The target was an XVIPCD domain-containing protein from Xanthomonas campestris pv. translucens, possibly a single domain of it, with the sequence: MHQQCVAGTQALDRQLGRSPDAASACMAASLTDLAARSGLERVDRVLLSEGGRNAQAGERVFVVQGDPKDPDHRWAQMPTDEAVHTPVAQSFERLAEFDQQQALAQTQQAAMQQEVQQQAQRQGAV

The starting binder was a nanobody, numbered here sequentially along its chain: QVQLVESGGGLVQVGGSLRLSCVVSGSISDNYFAGWYRQAPGKRREMVADIADDGISGYAGSVKGRFTISRDNAKKTSYLQMNNVKPEDTGVYYCRLQNPPIYWGQGTQVTVSS

Predicted complex (target, then binder):
């Protein structure tokens, strides 16, 4: 996912006539964390707001999974200013913490399901 | 178990107004994105409007300036205010939520008559 956010950010820089810089690296890391927290499995596009989303042009940055014309696409967004100013290390720290929390939650859910099944077997419930 | 219940569809005259509502039933946090899509006969389902959890909204070019999406998180409801409707706005309107999973309503018919 991070490499896709890097590629999307590089495409955005080219579109704007910019060279990649430290802000580009911060954005790619921030968008990786955003996409993961929003339940995206991949990032196919990185876009800026165009001024039709009650935000000024460039004020928000978007990540998109799939084709925007496909009703099953997914999207997420954050303030551009936050994306370019959040340190890369901080974004990956937050992502690592999120991934750890998700793994723990899945383990706890599986344990709860097993305990419910064992209680049903002891009580003879069908 | 999240369910979407659409209402407000019906017959409306050209140039008229209609408000669609989508009520979310079940337990869901307020961090979902809401949207309205429509499908005209013989066409694919297309985006009309969407709104993020923080209120940032977007519109298809064909409805910009005429339609407004909004949300009321206390009521778990999204709205599509349709003003100055045109015959090409006729179709089935679906509400869509993105949490992590995507949820769809069953659709509500909007018919614009001359």
């Amino acid at each position: 996912m991070h490499q896709q956010c890097v590629a999307g950010t590089q495409a955005l820089d080219r579109q704007l006539g910019r060279s990649p810089d430290a802000a580009s690296a911060c954005m790619a890391a921030s968008l990786t964390d955003l996409a993961a927290r929003s339940g995206l499995e991949r990032v196919d596009r990185v876009l800026l707001s165009e001024g039709g989303r009650n935000a000024q042009a460039g004020e928000r940055v978007f990540v998109v999974q799939g084709d925007p014309k496909d009703p099953d696409h997914r999207w997420a967004q954050m303030p551009t200013d936050e994306a370019v100013h959040t340190p890369v290390a901080q974004s990956f720290e937050r992502l690592a913490e999120f991934d750890q929390q998700q793994a723990l939650a899945q383990t706890q859910q599986a344990a709860m399901q097993q305990e419910v099944q064992q209680q049903a077997q002891r009580q003879g419930a069908v | 178990q999240v369910q979407l219940v659409e209402s407000g569809g019906g017959l409306v005259q050209v140039g008229g107004s209609l408000r669609l509502s989508c009520v979310v039933s079940g337990s869901i946090s307020d961090n979902y994105f809401a949207g309205w899509y429509r499908q005209a006969p013989g066409k694919r389902r297309e985006m009309v409007a969407d709104i993020a959890d923080d209120g940032i909204s977007g519109y298809a070019g064909s409805v910009k300036g005429r339609f407004t999406i909004s949300r009321d998180n206390a009521k778990k409801t999204s709205y599509l205010q349709m003003n100055n409707v045109k015959p090409e706005d006729t179709g089935v309107y679906y509400c869509r939520l993105q949490n992590p999973p995507i949820y769809w309503g069953q659709g509500t018919q909007v018919t614009v008559s001359s």

The site lay across target strands bearing R60, F62 and R74 to Q77, bordered by loops around N54 and P71 and by helices. The binder's CDR1 and CDR2 met the strands, CDR2 also reached the N54 loop, and CDR3 and the framework lay along target P71 to W75. Nothing was tested at the bench, so all structures and effects on binding are model predictions. Each variant was built on, and compared with, the best design up to that point, called the parent.

S57L+Y59H, in CDR2, was computed to be strongly unfavorable. Binder S57 had hydrogen-bonded through its backbone to target N54, while Y59 had no stable contact. The variant could not be placed reliably, and since leucine retains the same backbone groups, the old contacts did not explain the result.

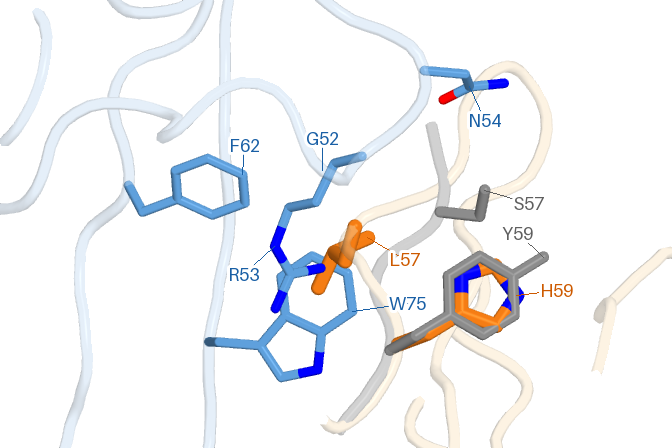
S57L+Y59H overlaid on the parent's pose near target R53, N54 and F62, with old side chains gray, new ones orange and target residues blue. These views use one predicted model apiece and draw its polar contacts as dashes; the description keeps to bonds found in a majority of the models.

For I56F+R96P, the computed effect was also strongly unfavorable. Binder I56 had rested against target N54 and R60, and R96 in CDR3 had hydrogen-bonded to the backbone of target P71 and H73. No dependable pose emerged. Proline cannot donate such bonds and may distort the base of CDR3, although its effect was not isolated.

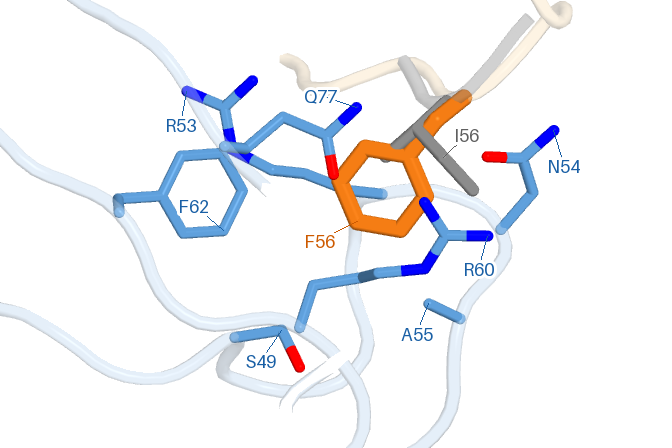
I56F overlaid on the parent's pose, with target N54, R60, F62 and Q77.

G58W alone was computed to be unfavorable. This CDR2 glycine had made no persistent contact, and with tryptophan the binding mode became uncertain. The largest side chain may simply have exceeded the room available.

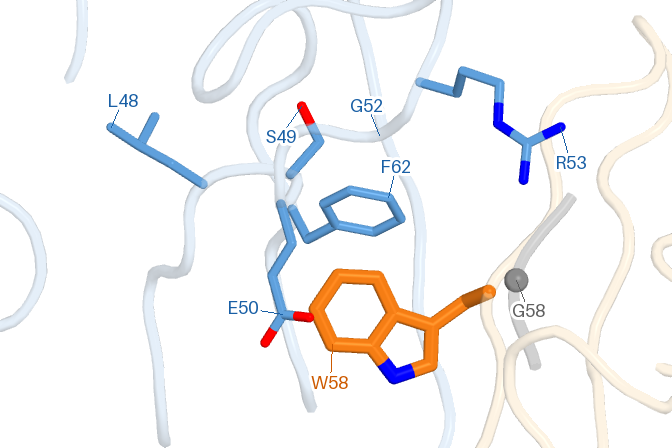
G58W beside target S49, R53 and F62.

The CDR1 substitution F33Y was computed to be favorable, and the variant became the parent. Tyrosine kept the ring's packing against target W75 and A76 and added a hydrogen bond to the backbone of target Q77. Its hydroxyl probably supplied a polar anchor at no cost in aromatic surface. Binder D50 also gained a hydrogen bond to target W75, while I56 and M47 reached target F62 and P68, respectively. Binder Y37 and R96 lost their contacts with target P71.

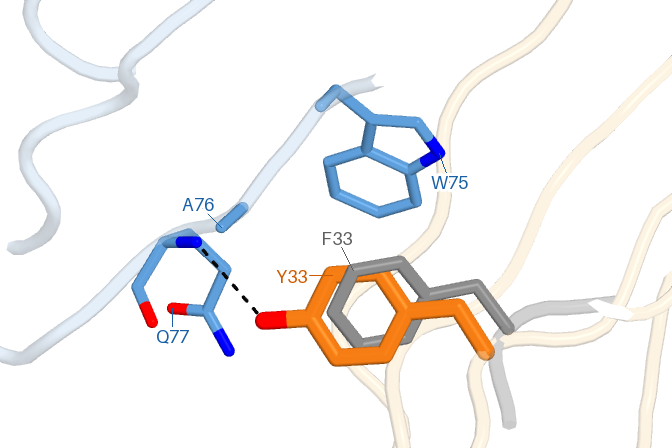
F33Y with target W75, A76 and Q77.

D54A+G55N+P101R was computed to be highly unfavorable. Binder D54 had formed a salt bridge with target R60 and a hydrogen bond with Q77, whereas alanine only grazed R60. At binder position 55, the backbone bond to target N54 faded to a marginal contact, and R101 in CDR3 found no steady partner. Losing the charge pair was a plausible cause, though not separable from the other changes.

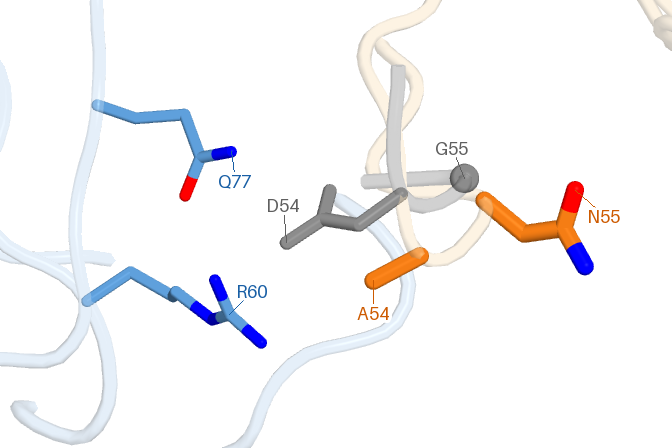
D54A+G55N near target R60 and Q77.

A favorable effect was computed for D53P+P100L, and both substitutions were carried forward. In CDR2, D53 had only brushed target Q77, and proline made no lasting contact. In CDR3, L100 kept the backbone hydrogen bond to target R74 but exchanged proline's packing on target S38 and G39 for contact with F98, a suitably nonpolar partner. Binder M47 lost target P68. The gain could have come from leucine's reach, from proline stiffening CDR2, or from both.

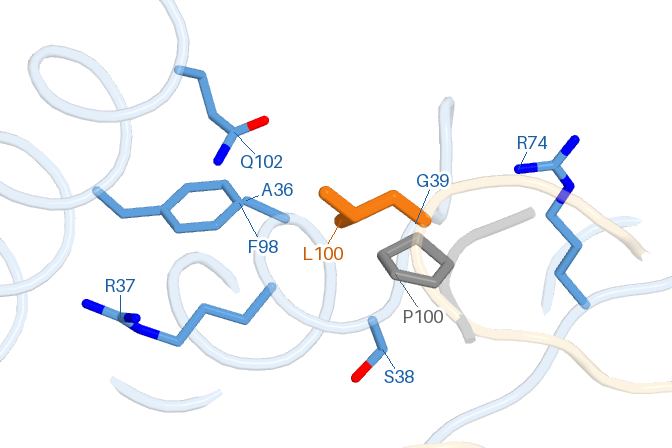
P100L among target S38, G39, R74 and F98.

I56F+S57T was computed to be about neutral, so the parent was retained. Like isoleucine, F56 lay against target R60, F62 and Q77, but it touched A55 in place of N54. T57 lost serine's faint contacts with target R53 and N54. Binder Y37 regained target P71, while D50 lost its hydrogen bond to target W75, A52 its packing on W75, and G55 its bond to target N54. The ring evidently fitted, with gains and losses perhaps cancelling.

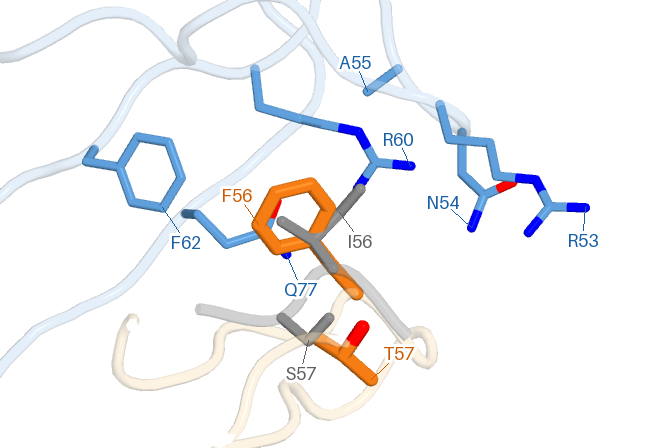
I56F+S57T with target N54, A55, R60, F62 and Q77.

N99G likewise made no appreciable computed difference and was not kept. Asparagine and glycine at this CDR3 position both merely skimmed target S38 and G39, suggesting that the side chain contributed little in this parent.

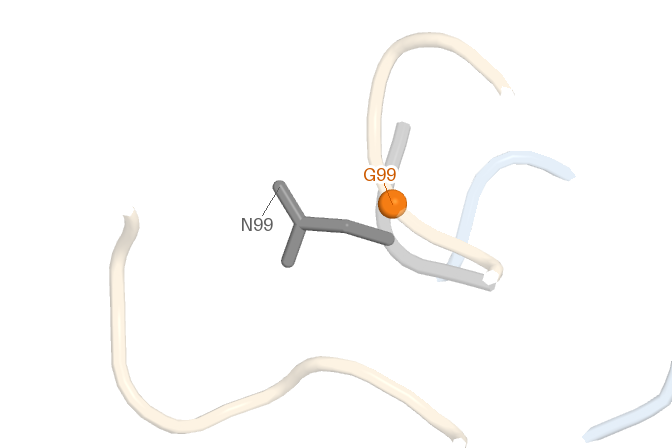
N99G, with no target residue near enough to be shown.

N31R+A52G was computed to be markedly unfavorable. In CDR1, N31 had lightly touched target R37; arginine, which would bring like charges together, made no stable contact. In CDR2, the A52 methyl had nestled against target W75 and Q77, whereas glycine hardly reached W75. Either repulsion or an unfilled gap might have outweighed the new contact between binder I102 and target D72.

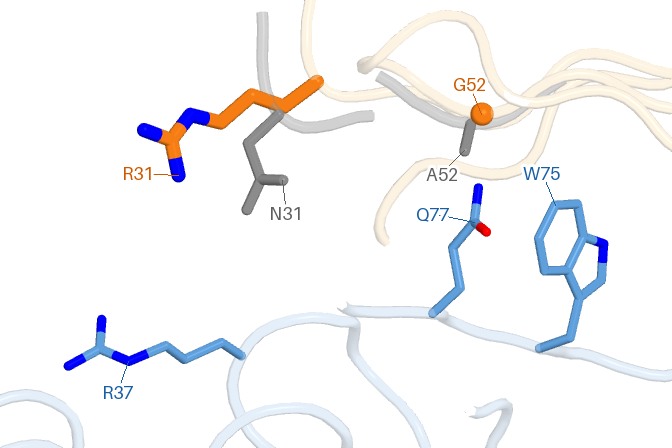
N31R+A52G near target R37, W75 and Q77.

On its own, I102F was computed to be strongly unfavorable. This CDR3 isoleucine had leaned on target R74, and the variant had no reliable pose. An aromatic ring can stack on arginine, so the difficulty probably lay in shape or in the conformation of CDR3.

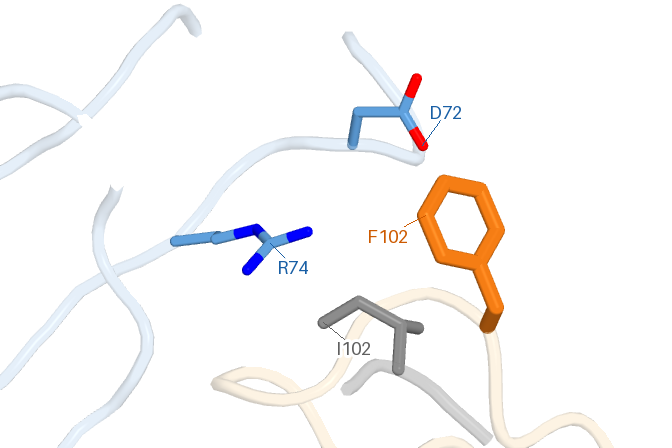
I102F overlaid on the parent's pose, beside target D72 and R74.

A large unfavorable effect was computed for D50I as well. Binder D50 in CDR2 had both packed against and hydrogen-bonded to target W75, and without it the complex was not modelled with confidence. Isoleucine offers nonpolar surface but cannot accept a bond from the indole NH, which suggested that this position needed polarity.

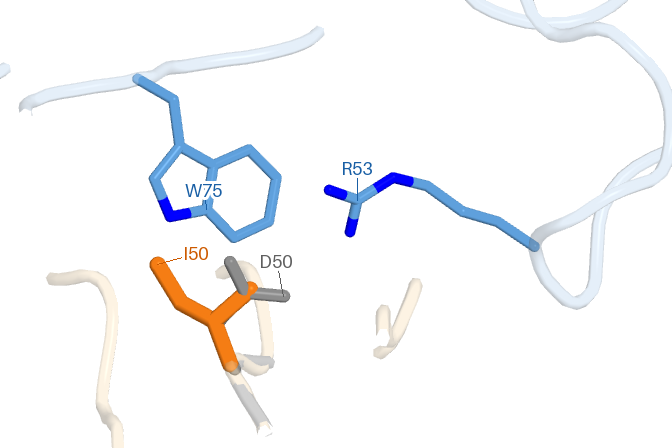
D50I overlaid on the parent's pose, with target R53 and W75.

I56H+S57L+G58D was computed to be very unfavorable. H56 retained target R60 and Q77 but lost N54 and F62, and L57 made no steady contact. D58, replacing a glycine that had grazed target R53, lay against target W75 and hydrogen-bonded to Q77. The binder appeared to have shifted: framework Y37 and R45 met target P71 and R44 bonded to the target K69 backbone, while Y33 and A52 lost their packing on target W75 and D50 its bond to it. The new contacts apparently did not compensate for that loosened hold.

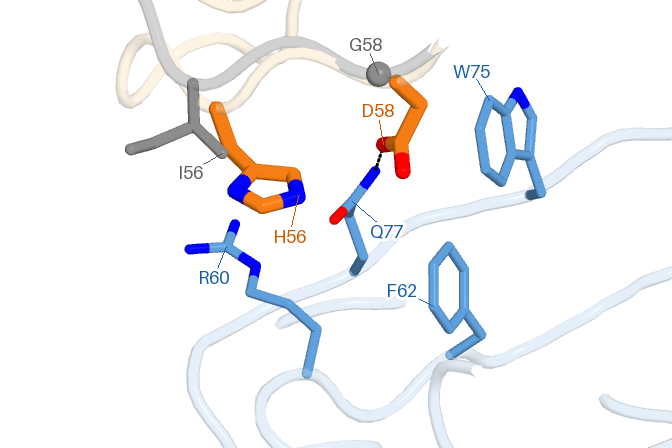
I56H+G58D with target R60, F62, W75 and Q77, the parent overlaid on the variant's pose.

The CDR3 pair N99G+I102L was computed to be strongly unfavorable. N99 had scarcely met target S38 and G39, I102 had rested on target R74, and the variant could not be positioned reliably. Because N99G alone had been neutral in the same parent, I102L or its combination with glycine was implicated. Isoleucine's branching near the backbone, which leucine and phenylalanine both lack, may have mattered.

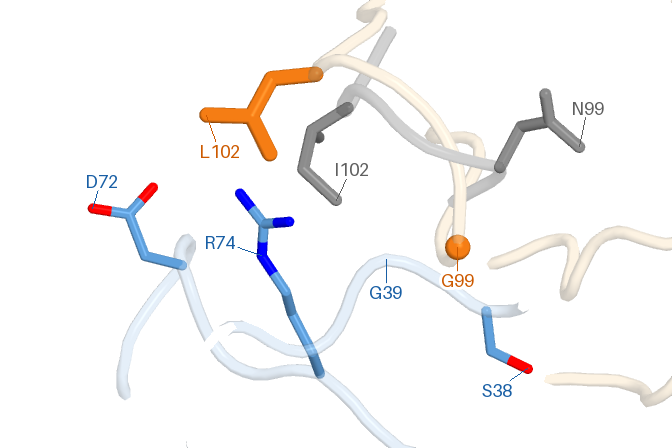
N99G+I102L overlaid on the parent's pose, near target S38, G39, D72 and R74.

With Y33S+A52I+L100F, the computed effect was severely unfavorable. No trustworthy pose remained to show the new contacts. Serine removed the ring that had covered target W75 and A76, isoleucine enlarged the methyl beside target W75 and Q77, and phenylalanine added bulk near target F98. Any of these could have disturbed the fit.

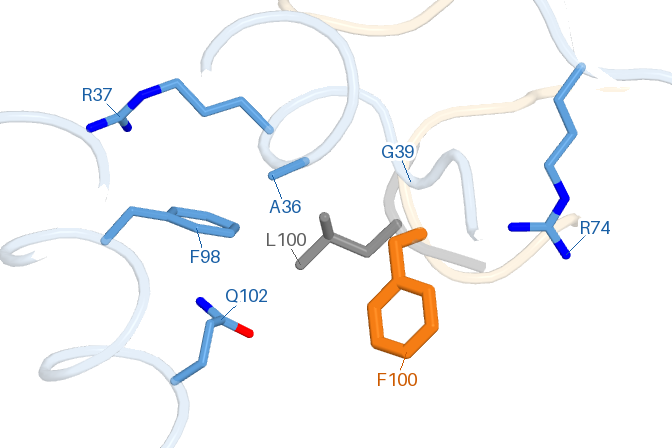
L100F overlaid on the parent's pose, among target R37, R74, F98 and Q102.

A52L+L100E, too, was computed to be strongly unfavorable. The parent's A52 had contacted target W75 and Q77, and its L100 target R74 and F98, but the variant's placement was uncertain. Glutamate would suit the nonpolar F98 poorly. Glycine, isoleucine and leucine at binder position 52 had all accompanied large setbacks, consistent with an alanine-sized space, although none was tested alone.

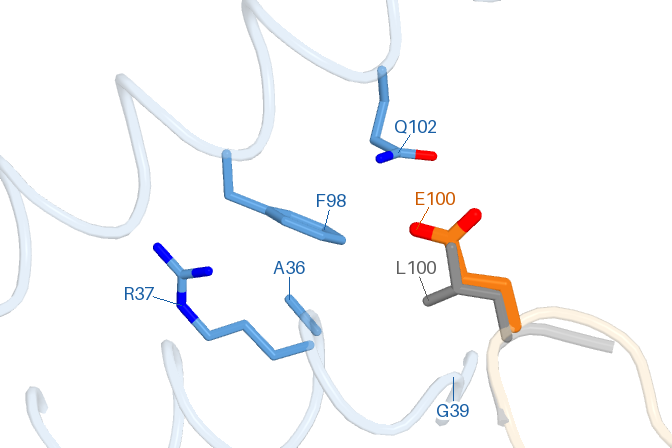
L100E overlaid on the parent's pose, near target R37, F98 and Q102.

D54Y+I56Y+S57Y was computed to be highly unfavorable. It removed the carboxylate that paired with target R60 and placed three large rings in the CDR2 stretch facing target N54, R60, F62 and Q77. Lost charge and crowding were both possible causes, but no credible pose was available to distinguish them.

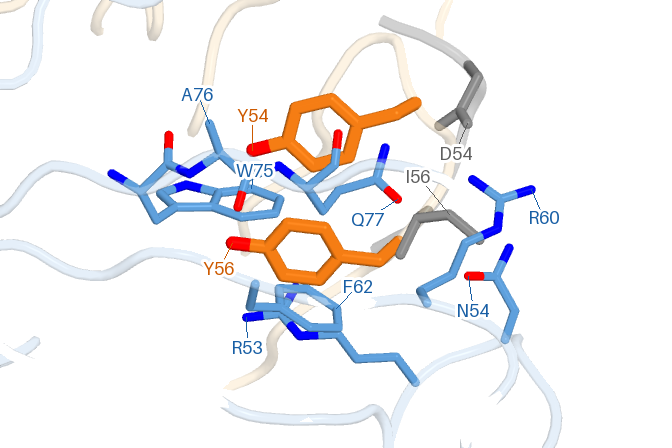
D54Y+I56Y overlaid on the parent's pose, with target N54, R60, F62 and Q77.

The computed outcome of D50F+D54L+I56F was strongly unfavorable. Again the binding mode was unresolved. F56 had been tolerated alongside T57, so suspicion fell on the two lost aspartates, which had supplied the binder's hydrogen bonds to target W75 and Q77 and its salt bridge to target R60.

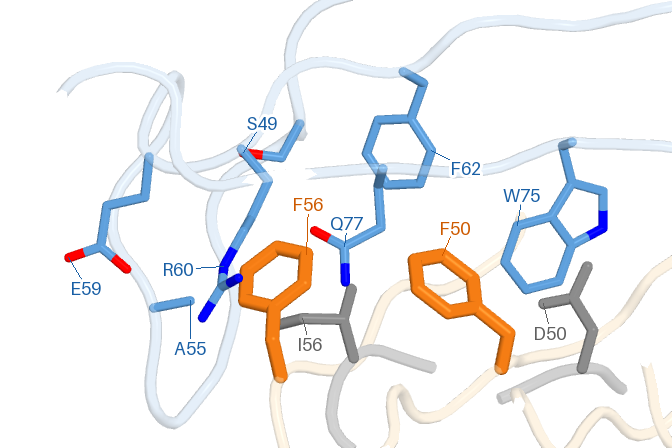
D50F+I56F near target R60, F62, W75 and Q77.

I56F+G58L+P101G was computed to be favorable and became the parent. F56 kept isoleucine's contacts with target N54, R60, F62 and Q77 and added A55. L58 bridged target F62 and W75, where glycine had only skimmed R53; a medium-sized aliphatic chain plausibly suited these rings better than bulky tryptophan or charged aspartate. G101 lightly touched target R74, where proline had had no steady contact, and may have relaxed CDR3, since binder N99 gained a backbone-to-backbone bond with target G39 and I102 reached target D72. Binder Y37 regained target P71, though A52 lost target W75 and G55 its bond to target N54. No single substitution could be credited.

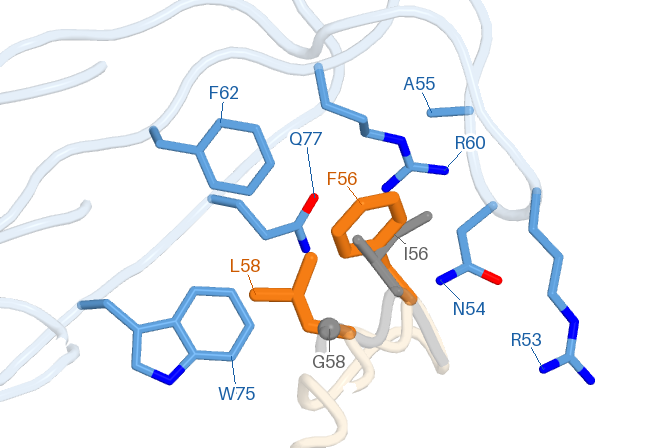
I56F+G58L with target N54, A55, R60, F62, W75 and Q77.

D54L+L100V+I102L was computed to be markedly unfavorable. L54 lost both the salt bridge to target R60 and the bond to Q77. V100 packed against target F98, which leucine had only brushed in this parent, and L102 kept target R74 but lost D72. Framework Y37, R44 and E46 gained contacts with target H73, D70 and K69, respectively, while binder N31 lost its bond to the target R37 backbone, Y37 left target P71 and F56 left target A55. The result matched earlier replacements of D54 and I102, without separating their effects.

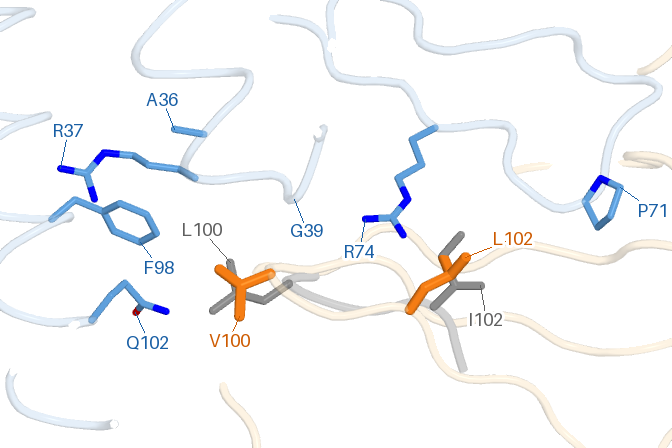
L100V+I102L near target R37, R74, F98 and Q102.

The best design overall carried F33Y+D53P+I56F+G58L+P100L+P101G. It had a confidently modelled interface and was computed to be far more favorable than the start. Its sequence was: QVQLVESGGGLVQVGGSLRLSCVVSGSISDNYYAGWYRQAPGKRREMVADIAPDGFSLYAGSVKGRFTISRDNAKKTSYLQMNNVKPEDTGVYYCRLQNLGIYWGQGTQVTVSS

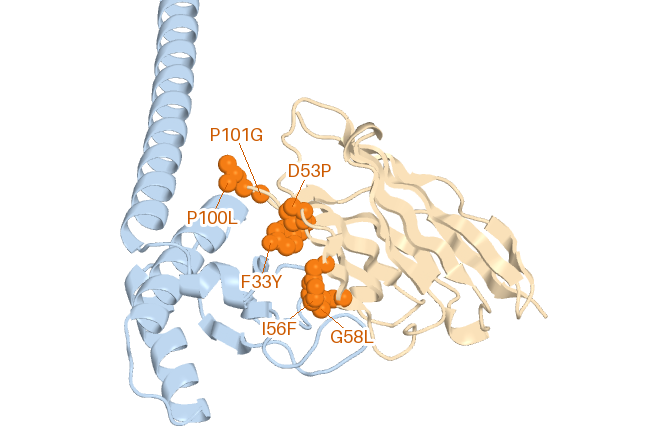
The complete final complex, with the target pale blue, the binder pale orange and side chains differing from the start as orange spheres.

The predictions favored a binder that surrounded target W75 with both packing and hydrogen bonds, through tyrosine at 33, which also bonded to the target Q77 backbone, and aspartate at 50. They favored aspartate at 54 opposite target R60 and Q77, alanine at 52, and phenylalanine at 56 with leucine at 58 over target F62, although these preferences came from combined substitutions. Along target P71 to W75, the best design retained R96 and Q98 for hydrogen bonds to the target backbone, I102 against target D72 and R74, and framework Y37 and W104 against target P71. Leucine at 100 and glycine at 101 accompanied gains but made only light contact in that design.

The predictions argued most directly against isoleucine at binder position 50, phenylalanine at 102 and tryptophan at 58. Less directly, they disfavored removing the charge at 54, resizing 52, and placing leucine at 57 or 102 or proline at 96. Added hydrophobic surface was favored only where the polar anchors to target W75, R60 and Q77 stayed in place.